A protein surface built from β-strands poses an awkward chemical problem: small hydroxyl side chains and backbone groups lie beside hydrophobic residues, and a binder must displace water from both. The target here was a polyketide cyclase from Actinomycetes, and the binder was a nanobody. Nothing was measured in the lab; every structure and every outcome came from computational prediction.

Target sequence: MRRSEVSTSALGPVPVAEAWERYADPSRWADWAPHLRRVELDGVPAGGSSRLHAGMSGRVHGRLGLAVDFVVDAVDEPARTWSWTVRLVRPVPGPFRLDLHHTLVEVPDDTGTSTVAGLVLRGPAPVVLAYRPVARWALRRLVS

Starting nanobody: EVQLVESGGGLVQAGGSLRLSCVASGINANLNHGAWYRQPPGNERDWVATIVLEVRVYADSVKGRFTVSRDNAKNTLYLQMNSLEPEDTATYYCWDLSRKIWGQGTLVTVSS

Predicted structure:
Amino acid sequence: MRRSEVSTSALGPVPVAEAWERYADPSRWADWAPHLRRVELDGVPAGGSSRLHAGMSGRVHGRLGLAVDFVVDAVDEPARTWSWTVRLVRPVPGPFRLDLHHTLVEVPDDTGTSTVAGLVLRGPAPVVLAYRPVARWALRRLVS
Amino acid sequence: EVQLVESGGGLVQAGGSLRLSCVASGINANLNHGAWYRQPPGNERDWVATIVLEVRVYADSVKGRFTVSRDNAKNTLYLQMNSLEPEDTATYYCWDLSRKIWGQGTLVTVSS
């Protein structure tokens, strides 16, 4: 079975530390990611929160009736990278996973405050190609 | 151990062009996110340009004259420098943003 790798990125004025907190608090994901409605975290009561960490799992409810289950594979706060694996649950469970690797990079500029959000997607070619523009849209909001 | 080696520096007349290269070598030597800095004689190291994935960002002093690019197959970053001015005289350093390592530098001297 063949898996493809694609990437996308966005540049914006949000300070890198603030952009990182938007990733590190899953309760905030629906605030900036326009394709997401809400996030449920395994082992966290409704209305509670937990900081992103390796081994964290849960379910993301997207728009259009989509939902995925996820597991966070790695978080490196000093390097501002993290990775997670998602699998489709609704409308029907999918046979394959999508792997996502996120990077935030503070880019010096003449004003001193730009951030690049990068994302590498690995998975079945139709899935990664279809998701790439949606992901870019979300990344632009992350850093805006 | 990954090492960065810059090359392509030299003496050039004002208005000329140079292309700098930065080759990453070693085990797992990929160079996905990189930057160029320069240190004029007797001065601090200043940022010049950054490439992260498809995004390229430049210092105002070099916009329109310098272009950063990447060849992933060769683990190489490039800095194309056009319309060089005496103020561009500096030692140019490659910076790996992920590994936070510097290269050894390559000297560029732009004569009047």
């Amino acid at each position: 079975m063949r898996r493809s790798e694609v990437s996308t990125s966005a540049l914006g004025p949000v300070p890198v530390a603030e952009a990182w907190e938007r990733y590190a608090d899953p309760s905030r994901w629906a605030d900036w990611a326009p394709h997401l409605r809400r996030v449920e975290l395994d082992g966290v009561p409704a209305g509670g929160s937990s900081r992103l960490h390796a081994g964290m799992s849960g379910r993301v409810h997207g728009r259009l009736g989509l939902a995925v289950d996820f597991v966070v594979d790695a978080v490196d706060e000093p390097a501002r990278t993290w990775s997670w694996t998602v699998r489709l649950v609704r409308p029907v469970p999918g046979p394959f996973r999508l792997d996502l690797h996120h990077t935030l990079v503070e880019v010096p500029d003449d004003t001193g405050t730009s951030t690049v959000a990068g994302l590498v997607l690995r998975g079945p070619a139709p899935v990664v190609l279809a998701y790439r523009p949606v992901a870019r849209w979300a990344l632009r909001r992350l850093v805006s | 151990e990954v090492q960065l080696v810059e090359s392509g520096g030299g003496l050039v007349q004002a208005g000329g062009s140079l292309r700098l290269s930065c080759v990453a070598s070693g085990i797992n030597a990929n160079l996905n996110h990189g930057a160029w800095y320069r240190q004029p004689p007797g001065n601090e190291r200043d940022w010049v340009a950054t490439i992260v994935l498809e995004v390229r960002v430049y210092a105002d002093s070099v916009k329109g004259r310098f272009t950063v690019s990447r060849d992933n197959a060769k683990n190489t970053l490039y800095l194309q420098m056009n319309s060089l001015e005496p103020e561009d005289t500096a030692t140019y350093y490659c910076w790996d943003l992920s590994r936070k390592i510097w290269g050894q530098g390559t000297l560029v001297t732009v004569s009047s």

Numbering runs sequentially along each chain, not by an antibody scheme. At the start, the binder's CDR2 lay against target S9, L11, V105, V107, V116 and G118, while framework W47 and D60 met the target's P108–D110 stretch. Each trial edited the parent sequence, meaning the best design so far, and was compared with it.

## Trial 1: V57S and L97S

The predicted outcome of V57S with L97S was a large loss of affinity. In CDR2, V57 had rested on target L11, while L97 in CDR3 grazed target V105 and E106. With serine at both positions, no reliable binding mode emerged. Lost hydrophobic surface was a plausible cause, though neither edit could be blamed individually.

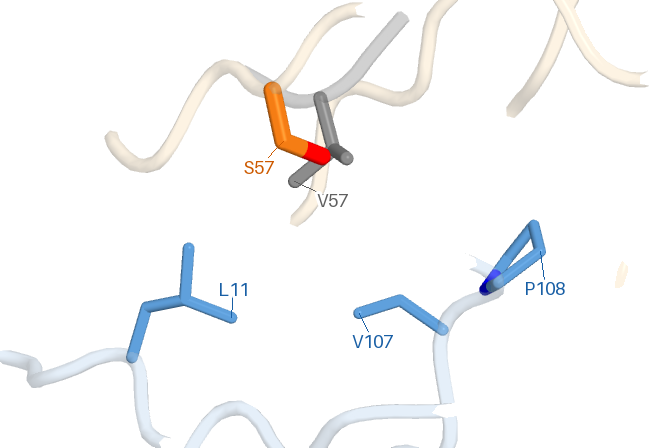
V57S near target L11, V107 and P108, with the old side chain gray, the new one orange and target residues blue. The close-ups each come from a single predicted structure, whose polar contacts are dashed; a bond that most other predictions lack is treated as absent in the text.

## Trial 2: L53I and A59V

Per the model, L53I with A59V probably left recognition intact. Both lay in CDR2. Isoleucine kept leucine's contacts with target S9 and G118 and added S7, while position 59 still only brushed target D110. Binder E54 gained a hydrogen bond to target T8, without evident benefit.

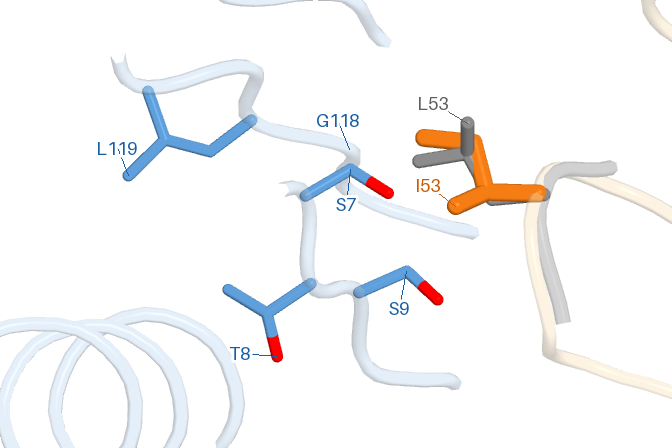
L53I beside target S7, S9 and G118.

## Trial 3: H33Y

The H33Y mutant looked like a wash in the prediction. The CDR1 histidine had scarcely reached target T103 and V105; tyrosine lay against both and hydrogen-bonded to T103. Binder V55 lost touch with target L11, however, perhaps cancelling the gain.

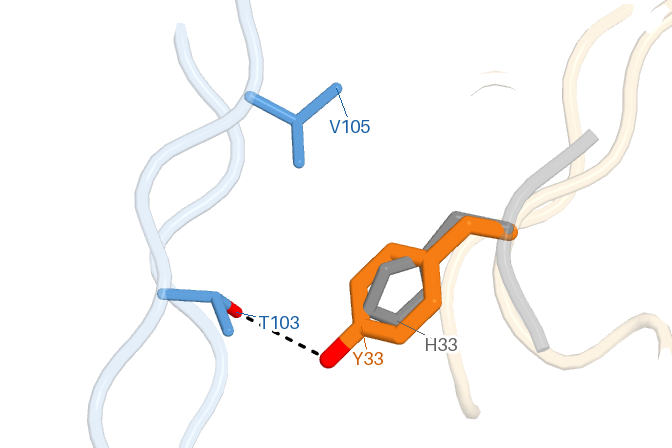
H33Y beside target T103 and V105.

## Trial 4: L53N

Following L53N, the modelled complex was about equally stable. Asparagine traded leucine's packing on target S9 and G118 for a hydrogen bond to S9, suggesting that a neutral polar group could serve here too.

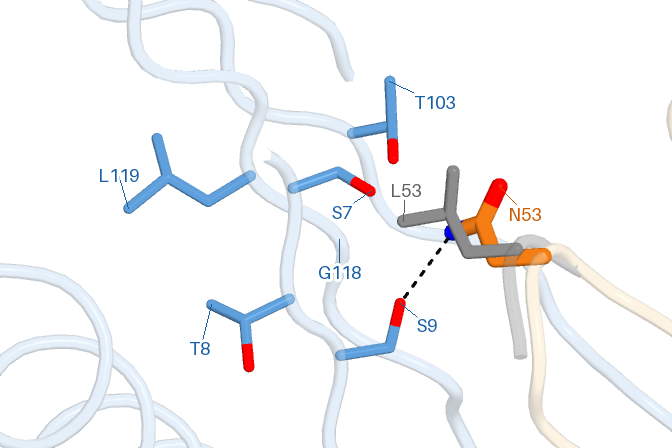
L53N near target S7, S9 and G118.

## Trial 5: E54S

For E54S, the prediction was essentially unchanged affinity. This CDR2 glutamate had made only glancing contact with target S9, and serine hydrogen-bonded to it. An exposed hydrogen bond often just replaces one with water.

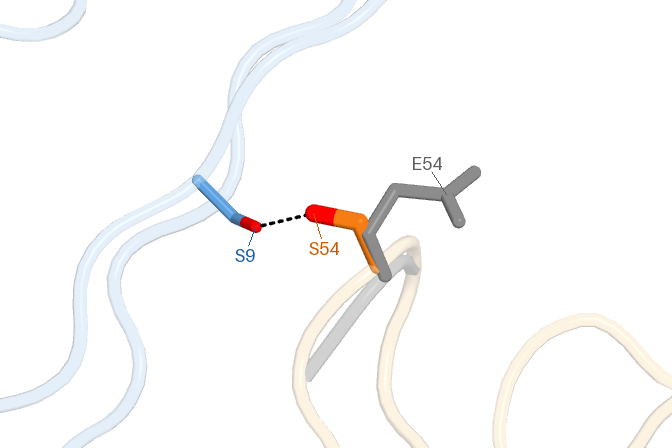
E54S beside target S9.

## Trial 6: V55I

According to the model, V55I probably preserved recognition. Both side chains at this CDR2 position leaned on target L11 and V116, so the extra carbon apparently found nothing new to bury.

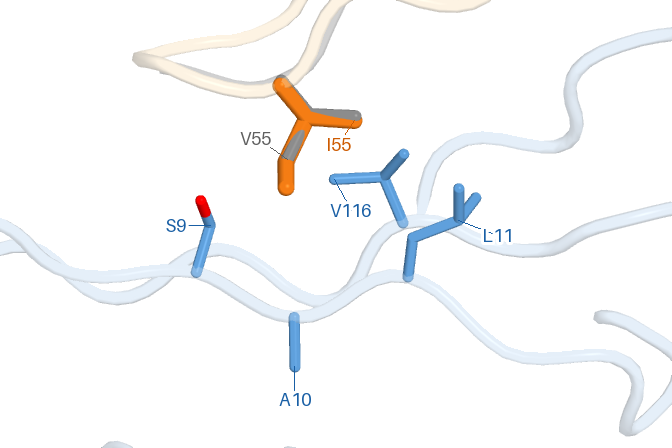
V55I near target L11 and V116.

## Trial 7: V55T and L97Y

The V55T, L97Y double mutant looked like a large improvement in the prediction, and became the parent sequence. Threonine gave up target L11 but kept V116, and hydrogen-bonded to S9 through both backbone and side chain. Shaped like valine but carrying a hydroxyl, it seemed suited to this boundary between polar and hydrophobic surface.

Tyrosine settled onto target V105, which leucine had only skimmed. Binder H33, W47 and L53 also gained contacts, with target T103, V107 and L119 respectively. The credit could not be divided between the two edits.

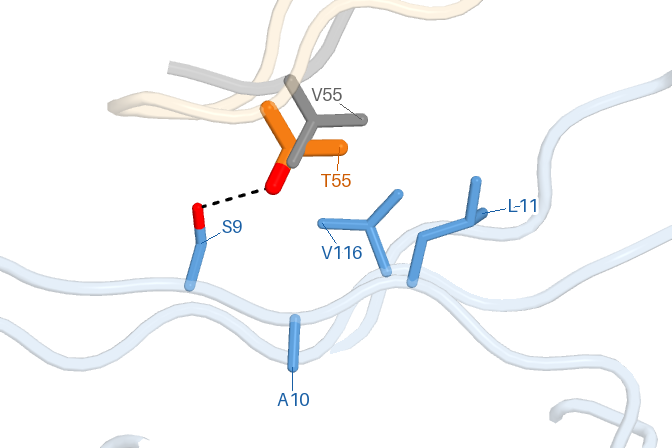
V55T near target S9, L11 and V116.

## Trial 8: E54Y

After E54Y, the complex was predicted to be less stable. In the new parent sequence, E54 hydrogen-bonded to target S7 and S9, including the S9 backbone, and lay against S7 and T8. Tyrosine retained only the packing on S7; its ring presumably fitted this polar network poorly.

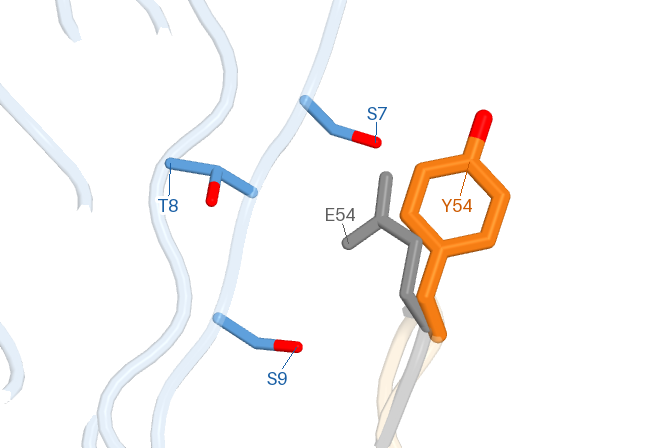
E54Y beside target S7, T8 and S9.

## Trial 9: V52M and V57S

For V52M with V57S, the computed result was a steep loss of affinity. In CDR2, V52 had sat on target V105 and V116, and V57 on L11 and V107. The mutant had no dependable placement on the target. V57S had now featured in both such collapses, but never alone, and the longer methionine might also have crowded the interface.

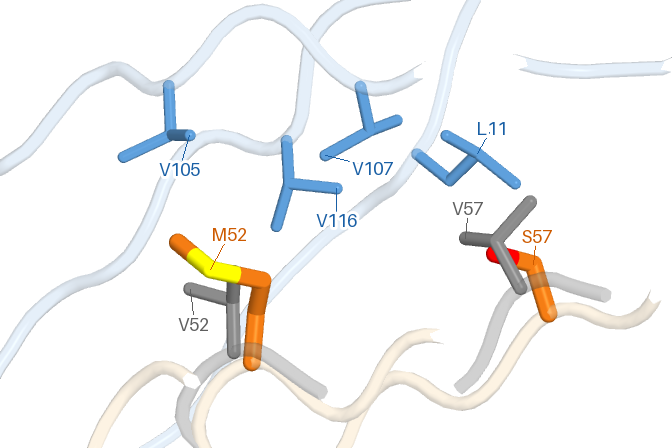
V52M and V57S near target L11, V105, V107 and V116.

## Trial 10: L53E

Per the model, L53E probably impaired recognition severely. Leucine had covered target S7, S9, G118, L119 and V120; with glutamate, no convincing complex formed. Since asparagine had been tolerated earlier, the likely problem was burying a charge with no partner.

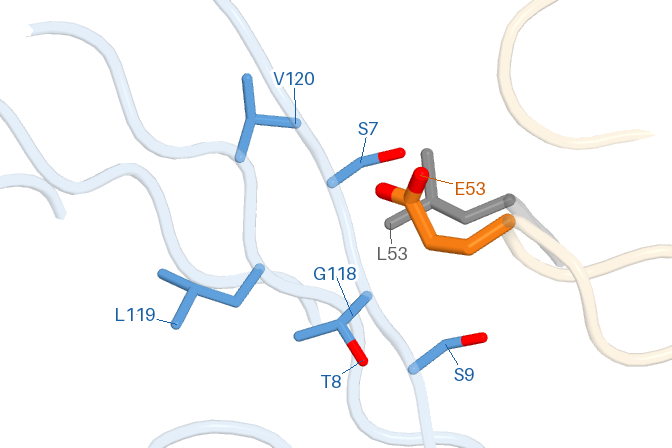
L53E, with the variant laid onto the earlier design's pose, near target S7, S9 and G118–V120.

## Trial 11: E54D

The modelled E54D mutant looked no better or worse. Aspartate lost target S7 but kept the T8 contact and hydrogen bonds to S9 and its backbone. Set against the tyrosine result, this suggested that bonding to S9 mattered more than reach.

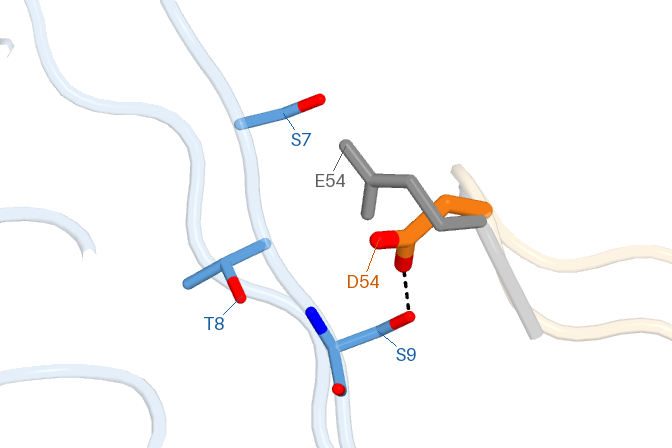
E54D beside target S7, T8 and S9.

## Trial 12: S98L

Following S98L, the predicted complex was much more stable, and the edit was carried forward. The CDR3 serine had no persistent contact, whereas leucine reached target T81. Threonine offers a methyl group as well as a hydroxyl, so leucine probably extended the buried nonpolar surface.

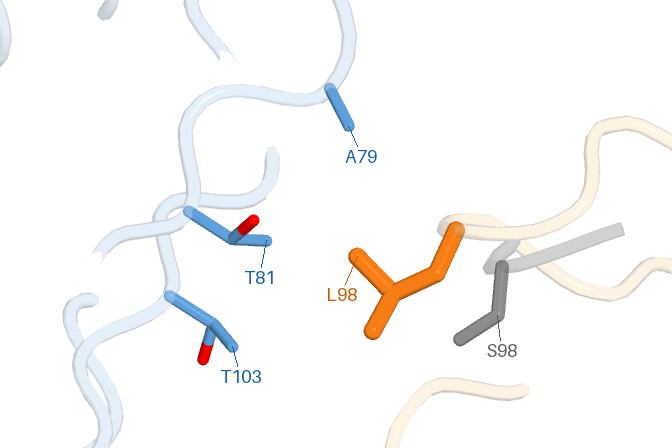
S98L near target A79, T81 and T103.

## Trial 13: V57L

For V57L, the predicted outcome was a gain of affinity, and it joined the parent sequence. Leucine touched the same target residues, L11 and V107, but its length may have reseated the binder. Binder Y97 gained target V107 and P108, and E54 a backbone hydrogen bond to S9, while H33 released V105 and W47 released V107.

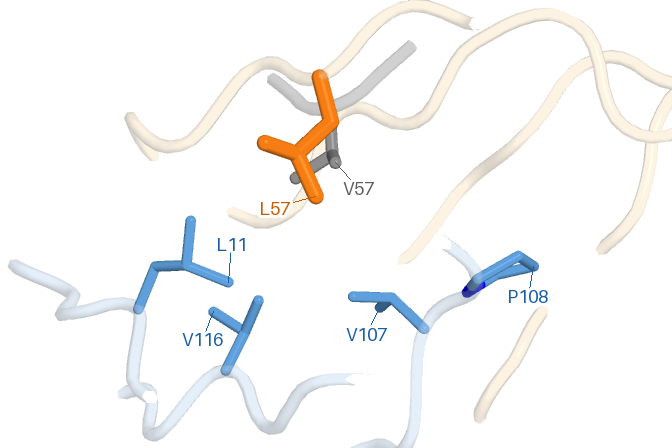
V57L beside target L11 and V107.

## Trial 14: H33R

By the model's account, H33R probably weakened recognition greatly. Arginine kept histidine's hydrogen bond and packing with target T103 and added V105. Elsewhere, binder L53 lost target S9, L98 lost the V105 contact it had by then acquired, and E54 swapped a backbone hydrogen bond to S9 for simple packing. Tyrosine had been accepted earlier, so charge or reach seemed likelier causes than bulk alone.

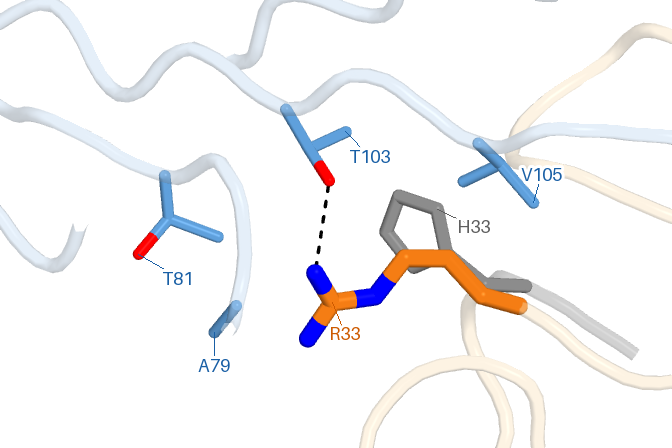
H33R beside target T103 and V105.

## Trial 15: L53E

Tried on the updated parent sequence, L53E looked like a long step backward in the prediction. Glutamate abandoned target S7, S9 and G118 for a salt bridge with R136, and the binder shifted. Binder H33 moved from target T103 to S9, and V52 from V105 to A10. The ion pair apparently could not repay the disrupted fit.

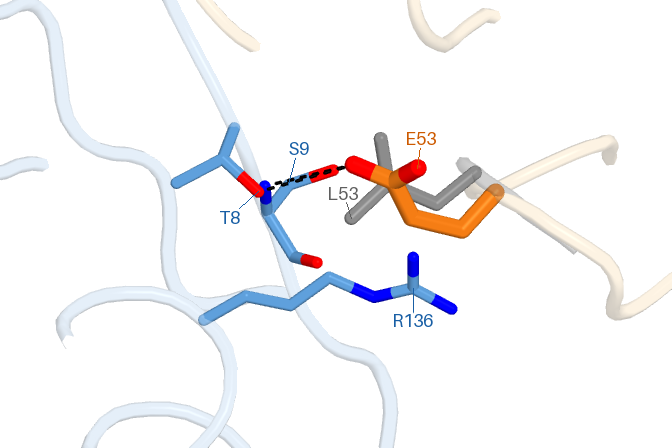
L53E, with the old binder laid onto the new pose, and target T8, S9 and R136.

## Trial 16: Y58W

With Y58W, the computed complex was about as stable as before. Either ring at this CDR2 position only brushed target D110, leaving little to gain from a larger one.

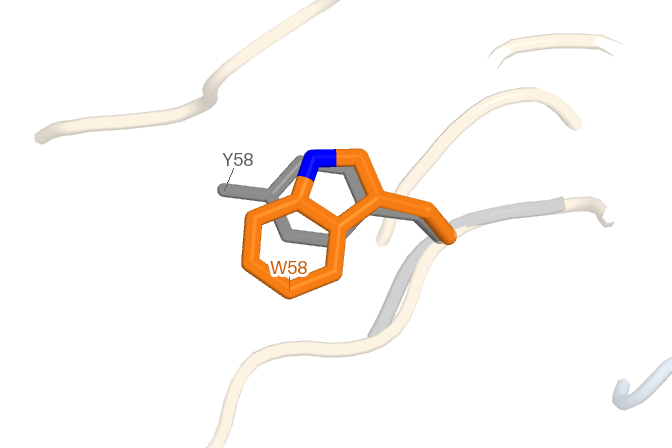
Y58W, with no target residue close enough to be drawn.

## Trial 17: Y97V

The prediction for Y97V was a large drop in affinity. Tyrosine had spanned target V105, V107 and P108; valine reached only V105. Binder T50 also lost target V107, L98 lost V105, and E54 lost a backbone hydrogen bond to S9. The broad ring seemed to support the whole interface.

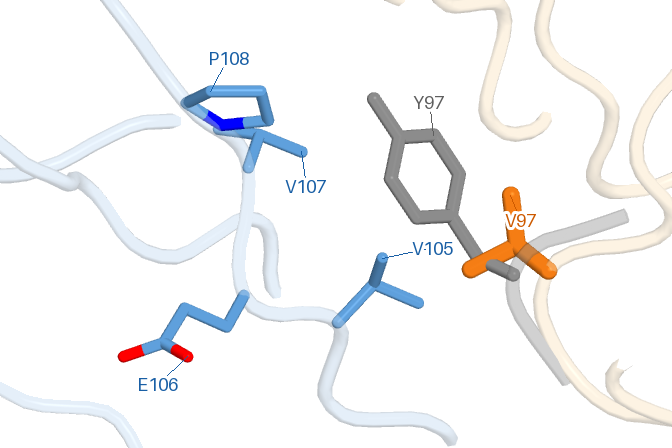
Y97V near target V105, V107 and P108.

## Trial 18: L57Q

Per the model, L57Q probably left recognition much as it was. Glutamine held target L11 but not V107, and target V105 changed partners from binder L98 to H33. Position 57 thus tolerated polarity, perhaps because glutamine, unlike serine, has enough carbon chain to lie against L11.

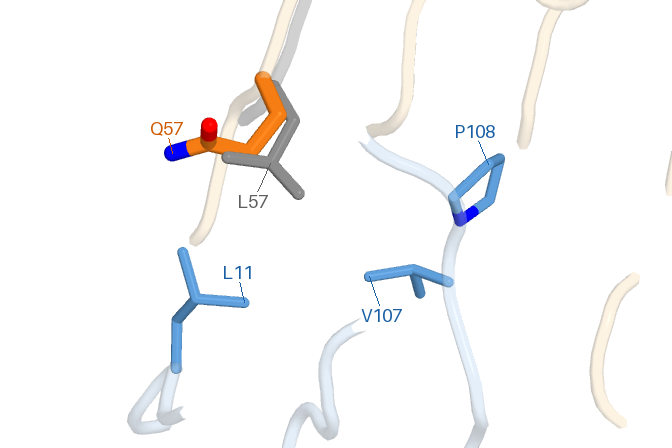
L57Q near target L11 and V107.

## What this target wants

The best design came from trial 13. It carried V55T, V57L, L97Y and S98L, had a confidently modelled interface, and was predicted to bind far better than the start.

Final nanobody: EVQLVESGGGLVQAGGSLRLSCVASGINANLNHGAWYRQPPGNERDWVATIVLETRLYADSVKGRFTVSRDNAKNTLYLQMNSLEPEDTATYYCWDYLRKIWGQGTLVTVSS

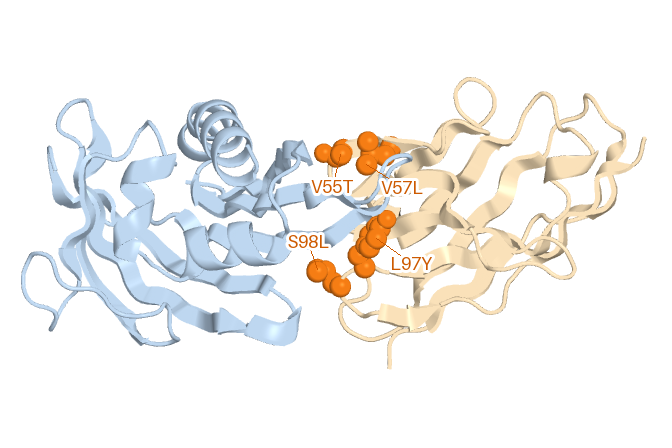
The whole final complex, target pale blue and binder pale orange, with side chains that differ from the start as orange spheres.

The predictions favored covering the target's hydrophobic strand surface: a broad aromatic at binder 97 over V105, V107 and P108, leucine at 98 against T103 and V105, and leucine or glutamine at 57 against L11. Binder V52 on target V105 and V116, T50 on V107, and W47 and D60 at P108–D110 completed the interface, though none was tested alone.

Around target S9, they favored hydrogen bonding, from binder backbone at 52, 54 and 55, an acidic side chain at 54, and threonine at 55, whose benefit was never isolated. Positions 53 and 33 suited uncharged residues, with leucine and histidine retained.

They disfavored glutamate at 53, arginine at 33, tyrosine at 54, valine at 97 and, less certainly, serine at 57. An added hydrogen bond or salt bridge was no guarantee of a predicted gain, especially when neighboring contacts were lost.